Researcher: Which surface of the target, a DUF1795 domain-containing protein from Microcoleaceae, does this minibinder cover? Here are the sequences.

Target: MKKFLTILASTIAIATPTLFVDHTTLLAQAQTQESQLKTHAIGNLTFKAPRNWLENPRGASANSLHLHNKKFPDRGGGFAPKGLIRVLATISEENLETAMKPSSREIPKTTIKTERLTINGKKAVRLYESYDDGFPAGIVTYVATGKKETIMLQTLYSDSDTEKQVQQIQDSIRITK

Starting binder: VSRAELERRYAELRAEFYELLLANQREAVGDGRASQAKARRRHRRMMRLLDEMHEKYPELVGQ

Predicted structure:
């Protein structure tokens, strides 16, 4: 359904001083949002996330990076709180096909959309996933960064308000060299 | 509204969420376009249920 997207495009843009103020506000918000982003790197993969997100040192290594936008609750057992996002990035010494295979330790999942794409000349697959534990939703990108090297970026979330931000993080993925 | 009634209403939302999840799991035999399209429709409903749980029952969601 395109009705919500059409609201911004067709009738408001030109006619009123309020629209001019809205354009100025939107531009300022975009510039502020961009300056509030930090570039993270793992191997030759980079992505952008808000500067104030928390890096988890226990998950950090040369081959892995963990971010979250809020402190995790002390106790599990239910759905993740509203607004909580977790980012996990890992390097594996596997080709793309092998890196994408489910492991016996993974929670059960359903793939609801598969995208095949190219990121800076590298073959990539993006999976939109549904889970039955903690975080009910995720977007995961696997990038073939070498013959036997794949970098994965996983973003997990629990509500529809965070979905756009998660997509923006995924869309910011770049491969250097 | 009593605590017991709030818990009952929340449980109804969770039950519908899990019913949709189980339907997706039963039907996720292949990765075909039609199978994923149906799974996406159920997933959008599941996300709306989660949004309602977060909005109306925030103290129960993490339990």
């Amino acid at each position: 359904m395109k009705k919500f997207l059409t609201i911004l495009a067709s009738t408001i843009a030109i006619a009123t001083p309020t629209l001019f103020v809205d354009h100025t506000t939107l531009l300022a918000q975009a510039q502020t949002q961009e300056s509030q982003l930090k570039t993270h790197a793992i191997g030759n993969l980079t992505f952008k996330a808000p500067r104030n997100w928390l890096e988890n040192p226990r998950g950090a290594s040369a081959n892995s990076l963990h971010l979250h936008n809020k402190k995790f609750p002390d106790r599990g057992g239910g759905f993740a709180p509203k607004g909580l996002i977790r980012v996990l990035a890992t390097i594996s010494e596997e080709n793309l096909e092998t890196a994408m295979k489910p492991s016996s330790r993974e929670i059960p999942k359903t793939t609801i959309k598969t995208e095949r794409l190219t990121i800076n000349g590298k073959k990539a697959v993006r999976l939109y996933e549904s889970y039955d534990d903690g975080f009910p939703a995720g977007i995961v990108t696997y990038v073939a960064t070498g013959k036997k090297e794949t970098i994965m970026l996983q973003t997990l979330y629990s509500d529809s308000d965070t979905e756009k931000q998660v997509q923006q993080i995924q869309d910011s993925i770049r491969i250097t060299k | 509204v009593s605590r017991a009634e709030l818990e009952r209403r929340y449980a109804e939302l969770r039950a519908e969420f899990y019913e949709l999840l189980l339907a997706n799991q039963r039907e996720a035999v292949g990765d075909g376009r039609a199978s994923q399209a149906k799974a996406r429709r159920r997933h959008r409903r599941m996300m709306r249920l989660l949004d309602e749980m977060h909005e109306k029952y925030p103290e129960l969601v993490g339990q």

Modeller: It covers part of a sheet and the neighbouring loops. The binder's first helix lies against target Phe79, Thr110 and Asp132, its second runs from target Ile112 past Pro136 to the loop around Asp159, and its tail meets Phe79. All structures and binding effects here are inferred by computation, not observed in experiments.

Researcher: What does Arg40Leu + Met47Asn do in the binder's second helix?

Modeller: Predicted affinity is far lower, and no reliable pose emerges. In the parent sequence, Arg40 lies along target Ile112 and Lys113 and hydrogen bonds to the Ile112 backbone, while Met47 touches target Tyr157 and Asp159. Leucine cannot make that side-chain bond and asparagine is short and polar, so either could be responsible.

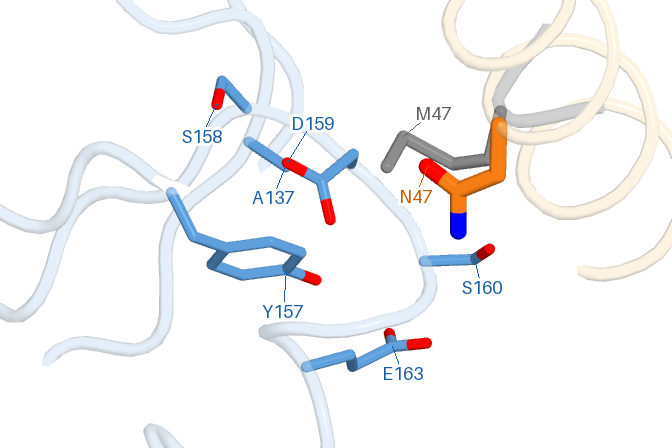
Met47Asn near target Tyr157 and Asp159, with the old side chain gray, the new one orange and target residues blue. Here and below, any dashes link polar atoms that lie close in one sampled model; a bond that most other predictions lack is treated as absent in the text.

Researcher: And Gln36Pro + His54Tyr, in the same helix?

Modeller: This variant is expected to be a much weaker binder, again with no dependable pose. Gln36 hydrogen bonds to target Thr114, and His54 sits against target Pro81 and Lys82, bonding to the Ser158 backbone. Proline may distort the helix, and tyrosine may be too large.

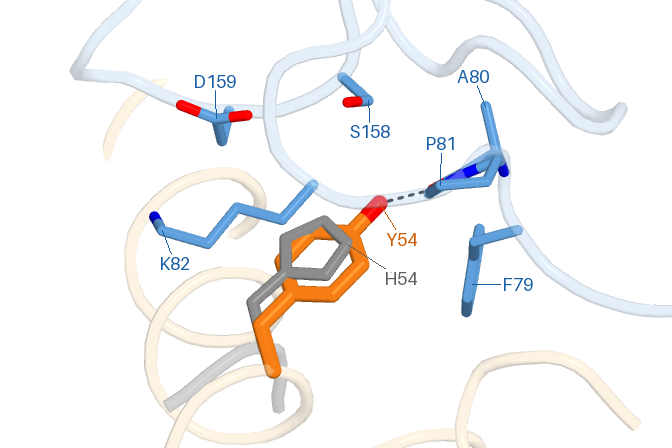
His54Tyr beside target Pro81, Lys82 and Ser158.

Researcher: What about His54Glu alone?

Modeller: It is predicted to impair binding severely, leaving the pose uncertain. Glutamate removes the ring and brings negative charge near target Asp159. Since tyrosine also appears in a poor variant, the site probably favors histidine's compact ring and hydrogen bonding together.

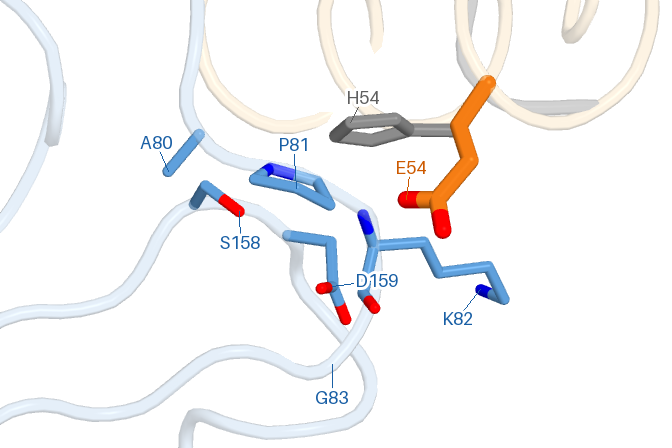
His54Glu, overlaid on the parent's pose, near target Pro81, Ser158 and Asp159.

Researcher: How does Tyr18Arg + Leu50Met fare, with a substitution in each helix?

Modeller: Predicted affinity is higher, and this becomes the parent sequence. Tyr18 only grazes the target, whereas Arg18 forms a salt bridge with target Asp132. Met50 keeps leucine's nonpolar contacts with target Phe79 and Pro136. Binder Gln25 also reaches target Lys109, though Gln36 and Arg40 lose hydrogen bonds. The salt bridge is a plausible cause, but neither substitution is tested alone.

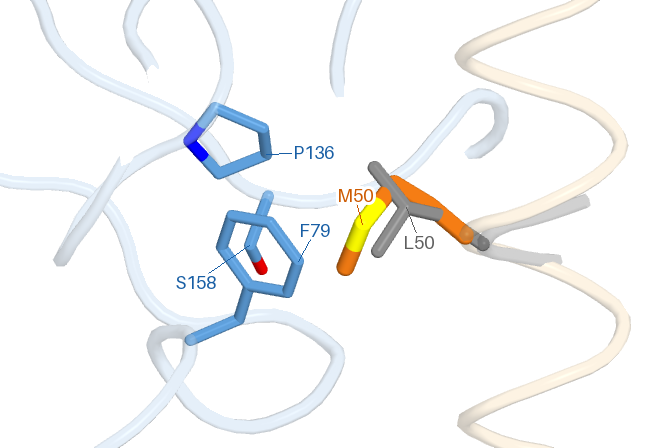
Leu50Met beside target Phe79 and Pro136.

Researcher: What happens with Ala39Ser + Met47Leu in the second helix?

Modeller: The variant is expected to be a weaker binder, so the parent stays. Ala39 rests on target Ile112, which the more polar serine hardly reaches. Leu47 touches target Asp159 and Ser160 but loses methionine's contact with Tyr157. Both may reduce nonpolar burial.

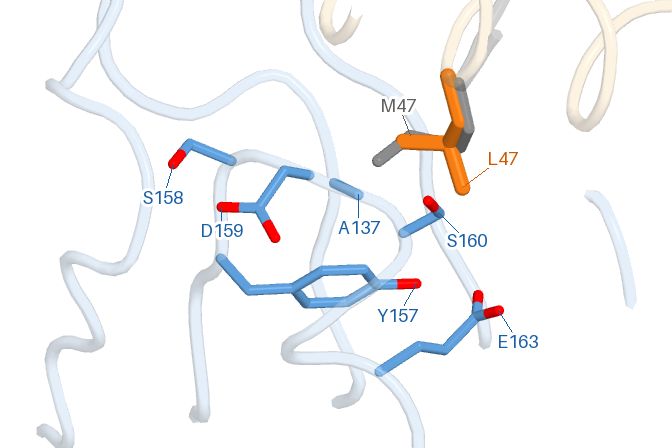
Met47Leu near target Tyr157, Asp159 and Ser160.

Researcher: And Arg14Leu + Asn24Ser in the first helix?

Modeller: Predicted affinity is much lower. Position 14 still touches target Phe79 and position 24 still touches target Thr110, so the local contacts don't explain the drop. Elsewhere, binder Gln25 loses target Lys109 and Ala39 loses target Ile112, suggesting a shifted fit.

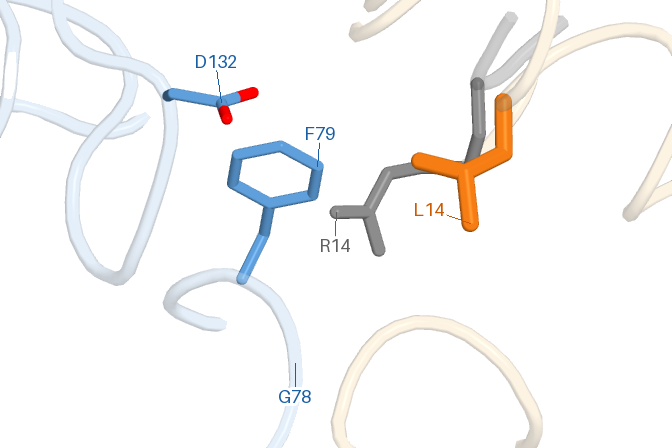
Arg14Leu near target Phe79 and Asp132.

Researcher: What about Gln25Asn + Asp51Pro, one in each helix?

Modeller: The pair is predicted to impair binding greatly, and no trustworthy pose remains. In the parent, Gln25 hydrogen bonds to the backbone of target Lys109, and Asp51 to target Ser160. Asparagine has less reach, and proline, lacking a backbone amide hydrogen, may break the second helix.

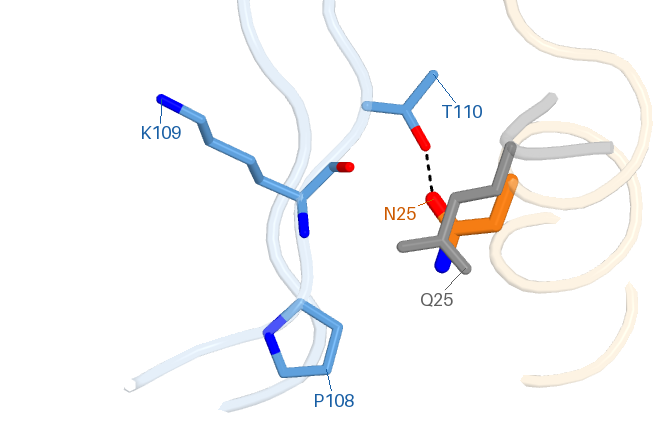
Gln25Asn near target Pro108, Lys109 and Thr110.

Researcher: How does Ala39Leu + Gly62Asn compare, in the second helix and tail?

Modeller: It is expected to be a stronger binder, and both substitutions carry forward. Leu39 offers a larger hydrophobic side chain to target Ile112. Where Gly62 merely brushes the target, Asn62 hydrogen bonds to the backbone of target Phe79 and Ala80 and leans on Pro81, probably securing the tail. Binder His54 also gains a bond to target Ser158. The credit cannot be divided.

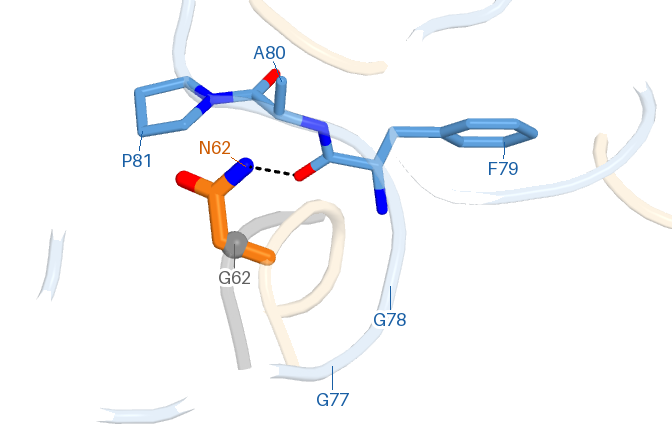
Gly62Asn beside target Phe79, Ala80 and Pro81.

Researcher: What does Asn24Gln + Gln25Glu do to the first helix?

Modeller: Predicted affinity is lower, so neither is kept. Gln24 retains the contact with target Thr110 and adds a hydrogen bond to Ser130. However, Glu25 loses the bond that the Gln25 backbone makes to target Thr110, and binder Leu21 loses target Pro108 and Ser130. Those losses may outweigh the new bond.

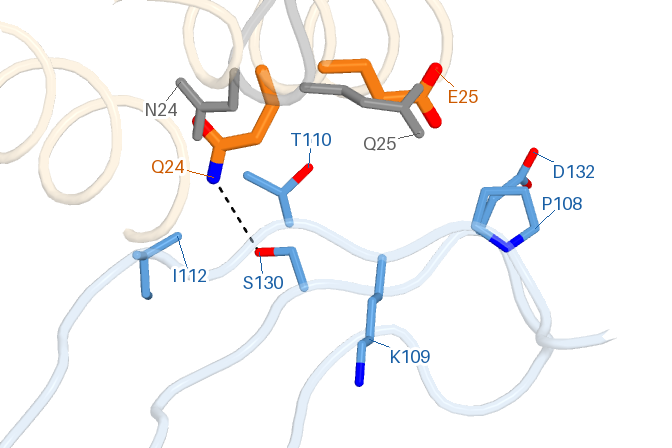
Asn24Gln + Gln25Glu near target Pro108, Thr110 and Ser130.

Researcher: And Gln25Phe + His43Arg, across the two helices?

Modeller: This is predicted to impair binding. Phe25 touches target Thr110 but loses the backbone hydrogen bond. Arg43 stays against target Ile112, trading histidine's bond to Ser130 for one to Tyr157 and a salt bridge with Glu163. A new salt bridge need not compensate for the contacts it replaces.

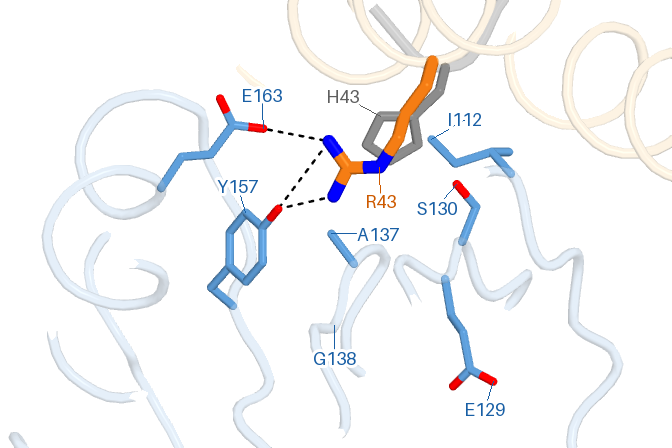
His43Arg among target Ile112, Ser130, Tyr157 and Glu163.

Researcher: What about Met50Asn alone, in the second helix?

Modeller: Expect a far weaker binder. Asparagine hydrogen bonds to the backbone of target Ser158 but abandons Phe79 and Pro136, and binder Asp51 loses its bonds to target Ser160. Leucine and methionine both cover Phe79 and Pro136, so this position seems to need a hydrophobic side chain.

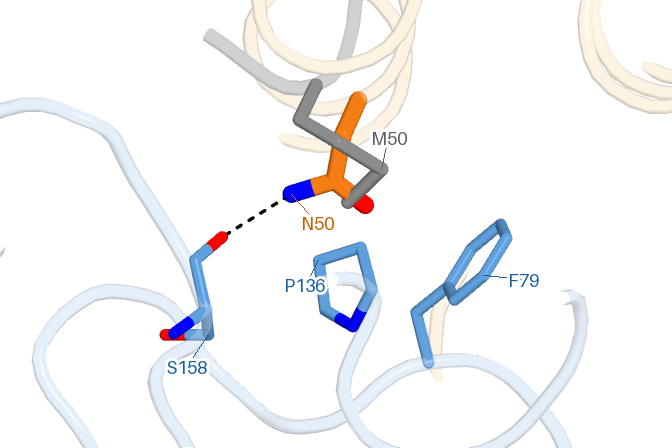
Met50Asn near target Phe79, Pro136 and Ser158.

Researcher: And Leu21Phe alone, in the first helix?

Modeller: It is predicted to improve binding and joins the parent sequence. The ring keeps leucine's contacts with target Pro108, Ser130, Tyr131 and Asp132 and extends to Lys109. Binder Phe17, His43 and Met47 gain contacts too, although Asn24 and Gln25 let go of target Thr110. The broader side chain probably fills this site better.

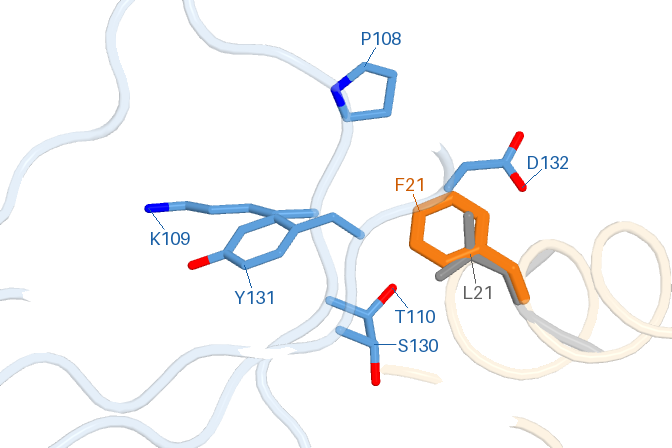
Leu21Phe among target Pro108, Lys109, Ser130, Tyr131 and Asp132.

Researcher: How does Ala28Gln + Asp31Tyr fare, in the loop between the helices?

Modeller: Predicted affinity is sharply lower. Gln28 turns alanine's glancing contact with target Thr110 into a firm one and bonds to the Thr111 backbone, while position 31 has no lasting contact either way. That doesn't explain the loss. Binder His43 loses target Ala137 and His54 loses a bond to target Ser158, so the altered loop may reposition the second helix.

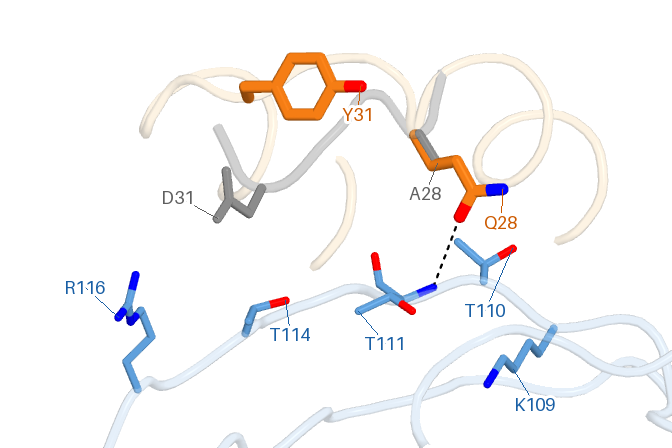
Ala28Gln + Asp31Tyr near target Thr110 and Thr111.

Researcher: What comes of Phe17Tyr + Asp51Ser, one in each helix?

Modeller: Predicted affinity is about unchanged, and the parent stays. Tyr17 keeps target Phe79 and Asp132 and gains a hydrogen bond to the Tyr131 backbone, but loses Pro136. Ser51 gives up the bonds to target Ser160 while removing a like charge beside Asp159. These gains and losses may cancel.

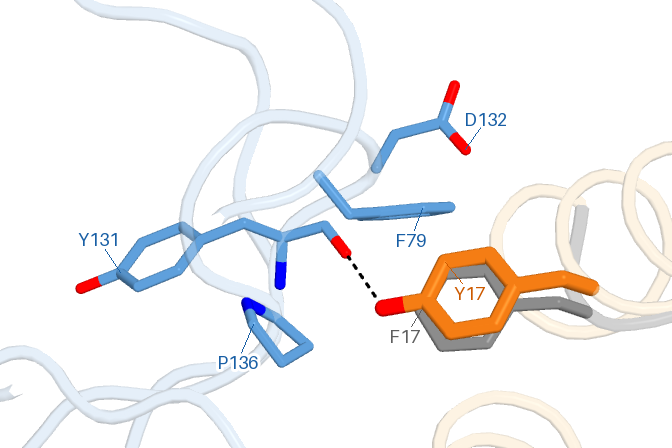
Phe17Tyr near target Phe79, Tyr131, Asp132 and Pro136.

Researcher: And Met47Gly alone, in the second helix?

Modeller: It is predicted to impair binding heavily. Met47 spans target Pro136, Ala137, Tyr157 and Asp159, and glycine holds none of them while also favoring helices less. Together with the asparagine and leucine variants, this suggests that methionine's long, flexible, nonpolar side chain suits the site.

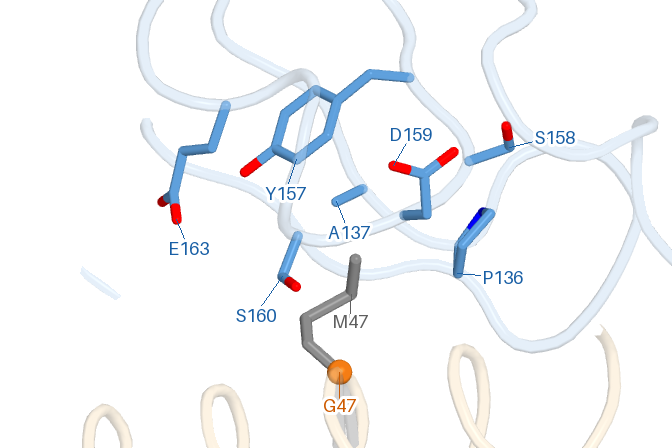
Met47Gly near target Pro136, Ala137, Tyr157 and Asp159.

Researcher: What about Leu39Arg + Gln63Ala, in the second helix and tail?

Modeller: The variant is expected to bind about as well as the parent, which is retained. Arg39 still lies against target Ile112, presumably through its hydrocarbon stem, and adds a hydrogen bond to the Thr111 backbone. Position 63 bonds to target Gly78 backbone to backbone, which alanine also manages.

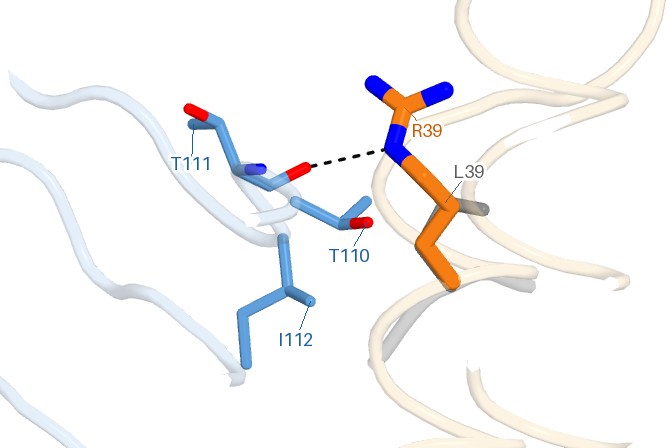
Leu39Arg beside target Thr111 and Ile112.

Researcher: Which design comes out best overall?

Modeller: The one carrying Tyr18Arg + Leu21Phe + Ala39Leu + Leu50Met + Gly62Asn. Its predicted affinity is far higher than the starting binder's, and its interface is modelled with confidence.

Final binder: VSRAELERRYAELRAEFRELFLANQREAVGDGRASQAKLRRRHRRMMRLMDEMHEKYPELVNQ

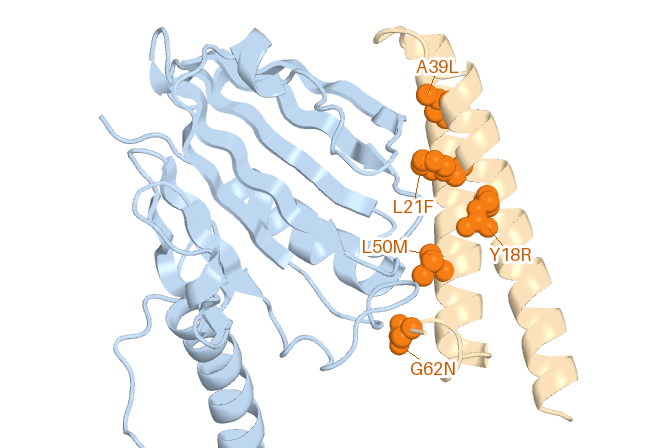
The whole final complex, with the target pale blue, the binder pale orange and side chains that differ from the start as orange spheres.

Researcher: So what does this target want from a binder?

Modeller: The predictions favor nonpolar cover over target Phe79 and Pro136, supplied by binder Phe17, Met50 and Met53, with Met47 reaching toward target Tyr157. They favor phenylalanine at binder position 21 and histidine at 54, where single substitutions give clear evidence. Paired substitutions suggest arginines at 14 and 18 facing target Asp132, histidine at 43 bonding to target Ser130, leucine or arginine at 39 over target Ile112, and asparagine at 62 holding the backbone of target Phe79 and Ala80.

They disfavor shortening Met47, a small polar residue at 50, glutamate at 54 and, less certainly, prolines in the second helix or bulkier residues in the connecting loop. An extra hydrogen bond or salt bridge is not expected to help when it displaces a good existing fit.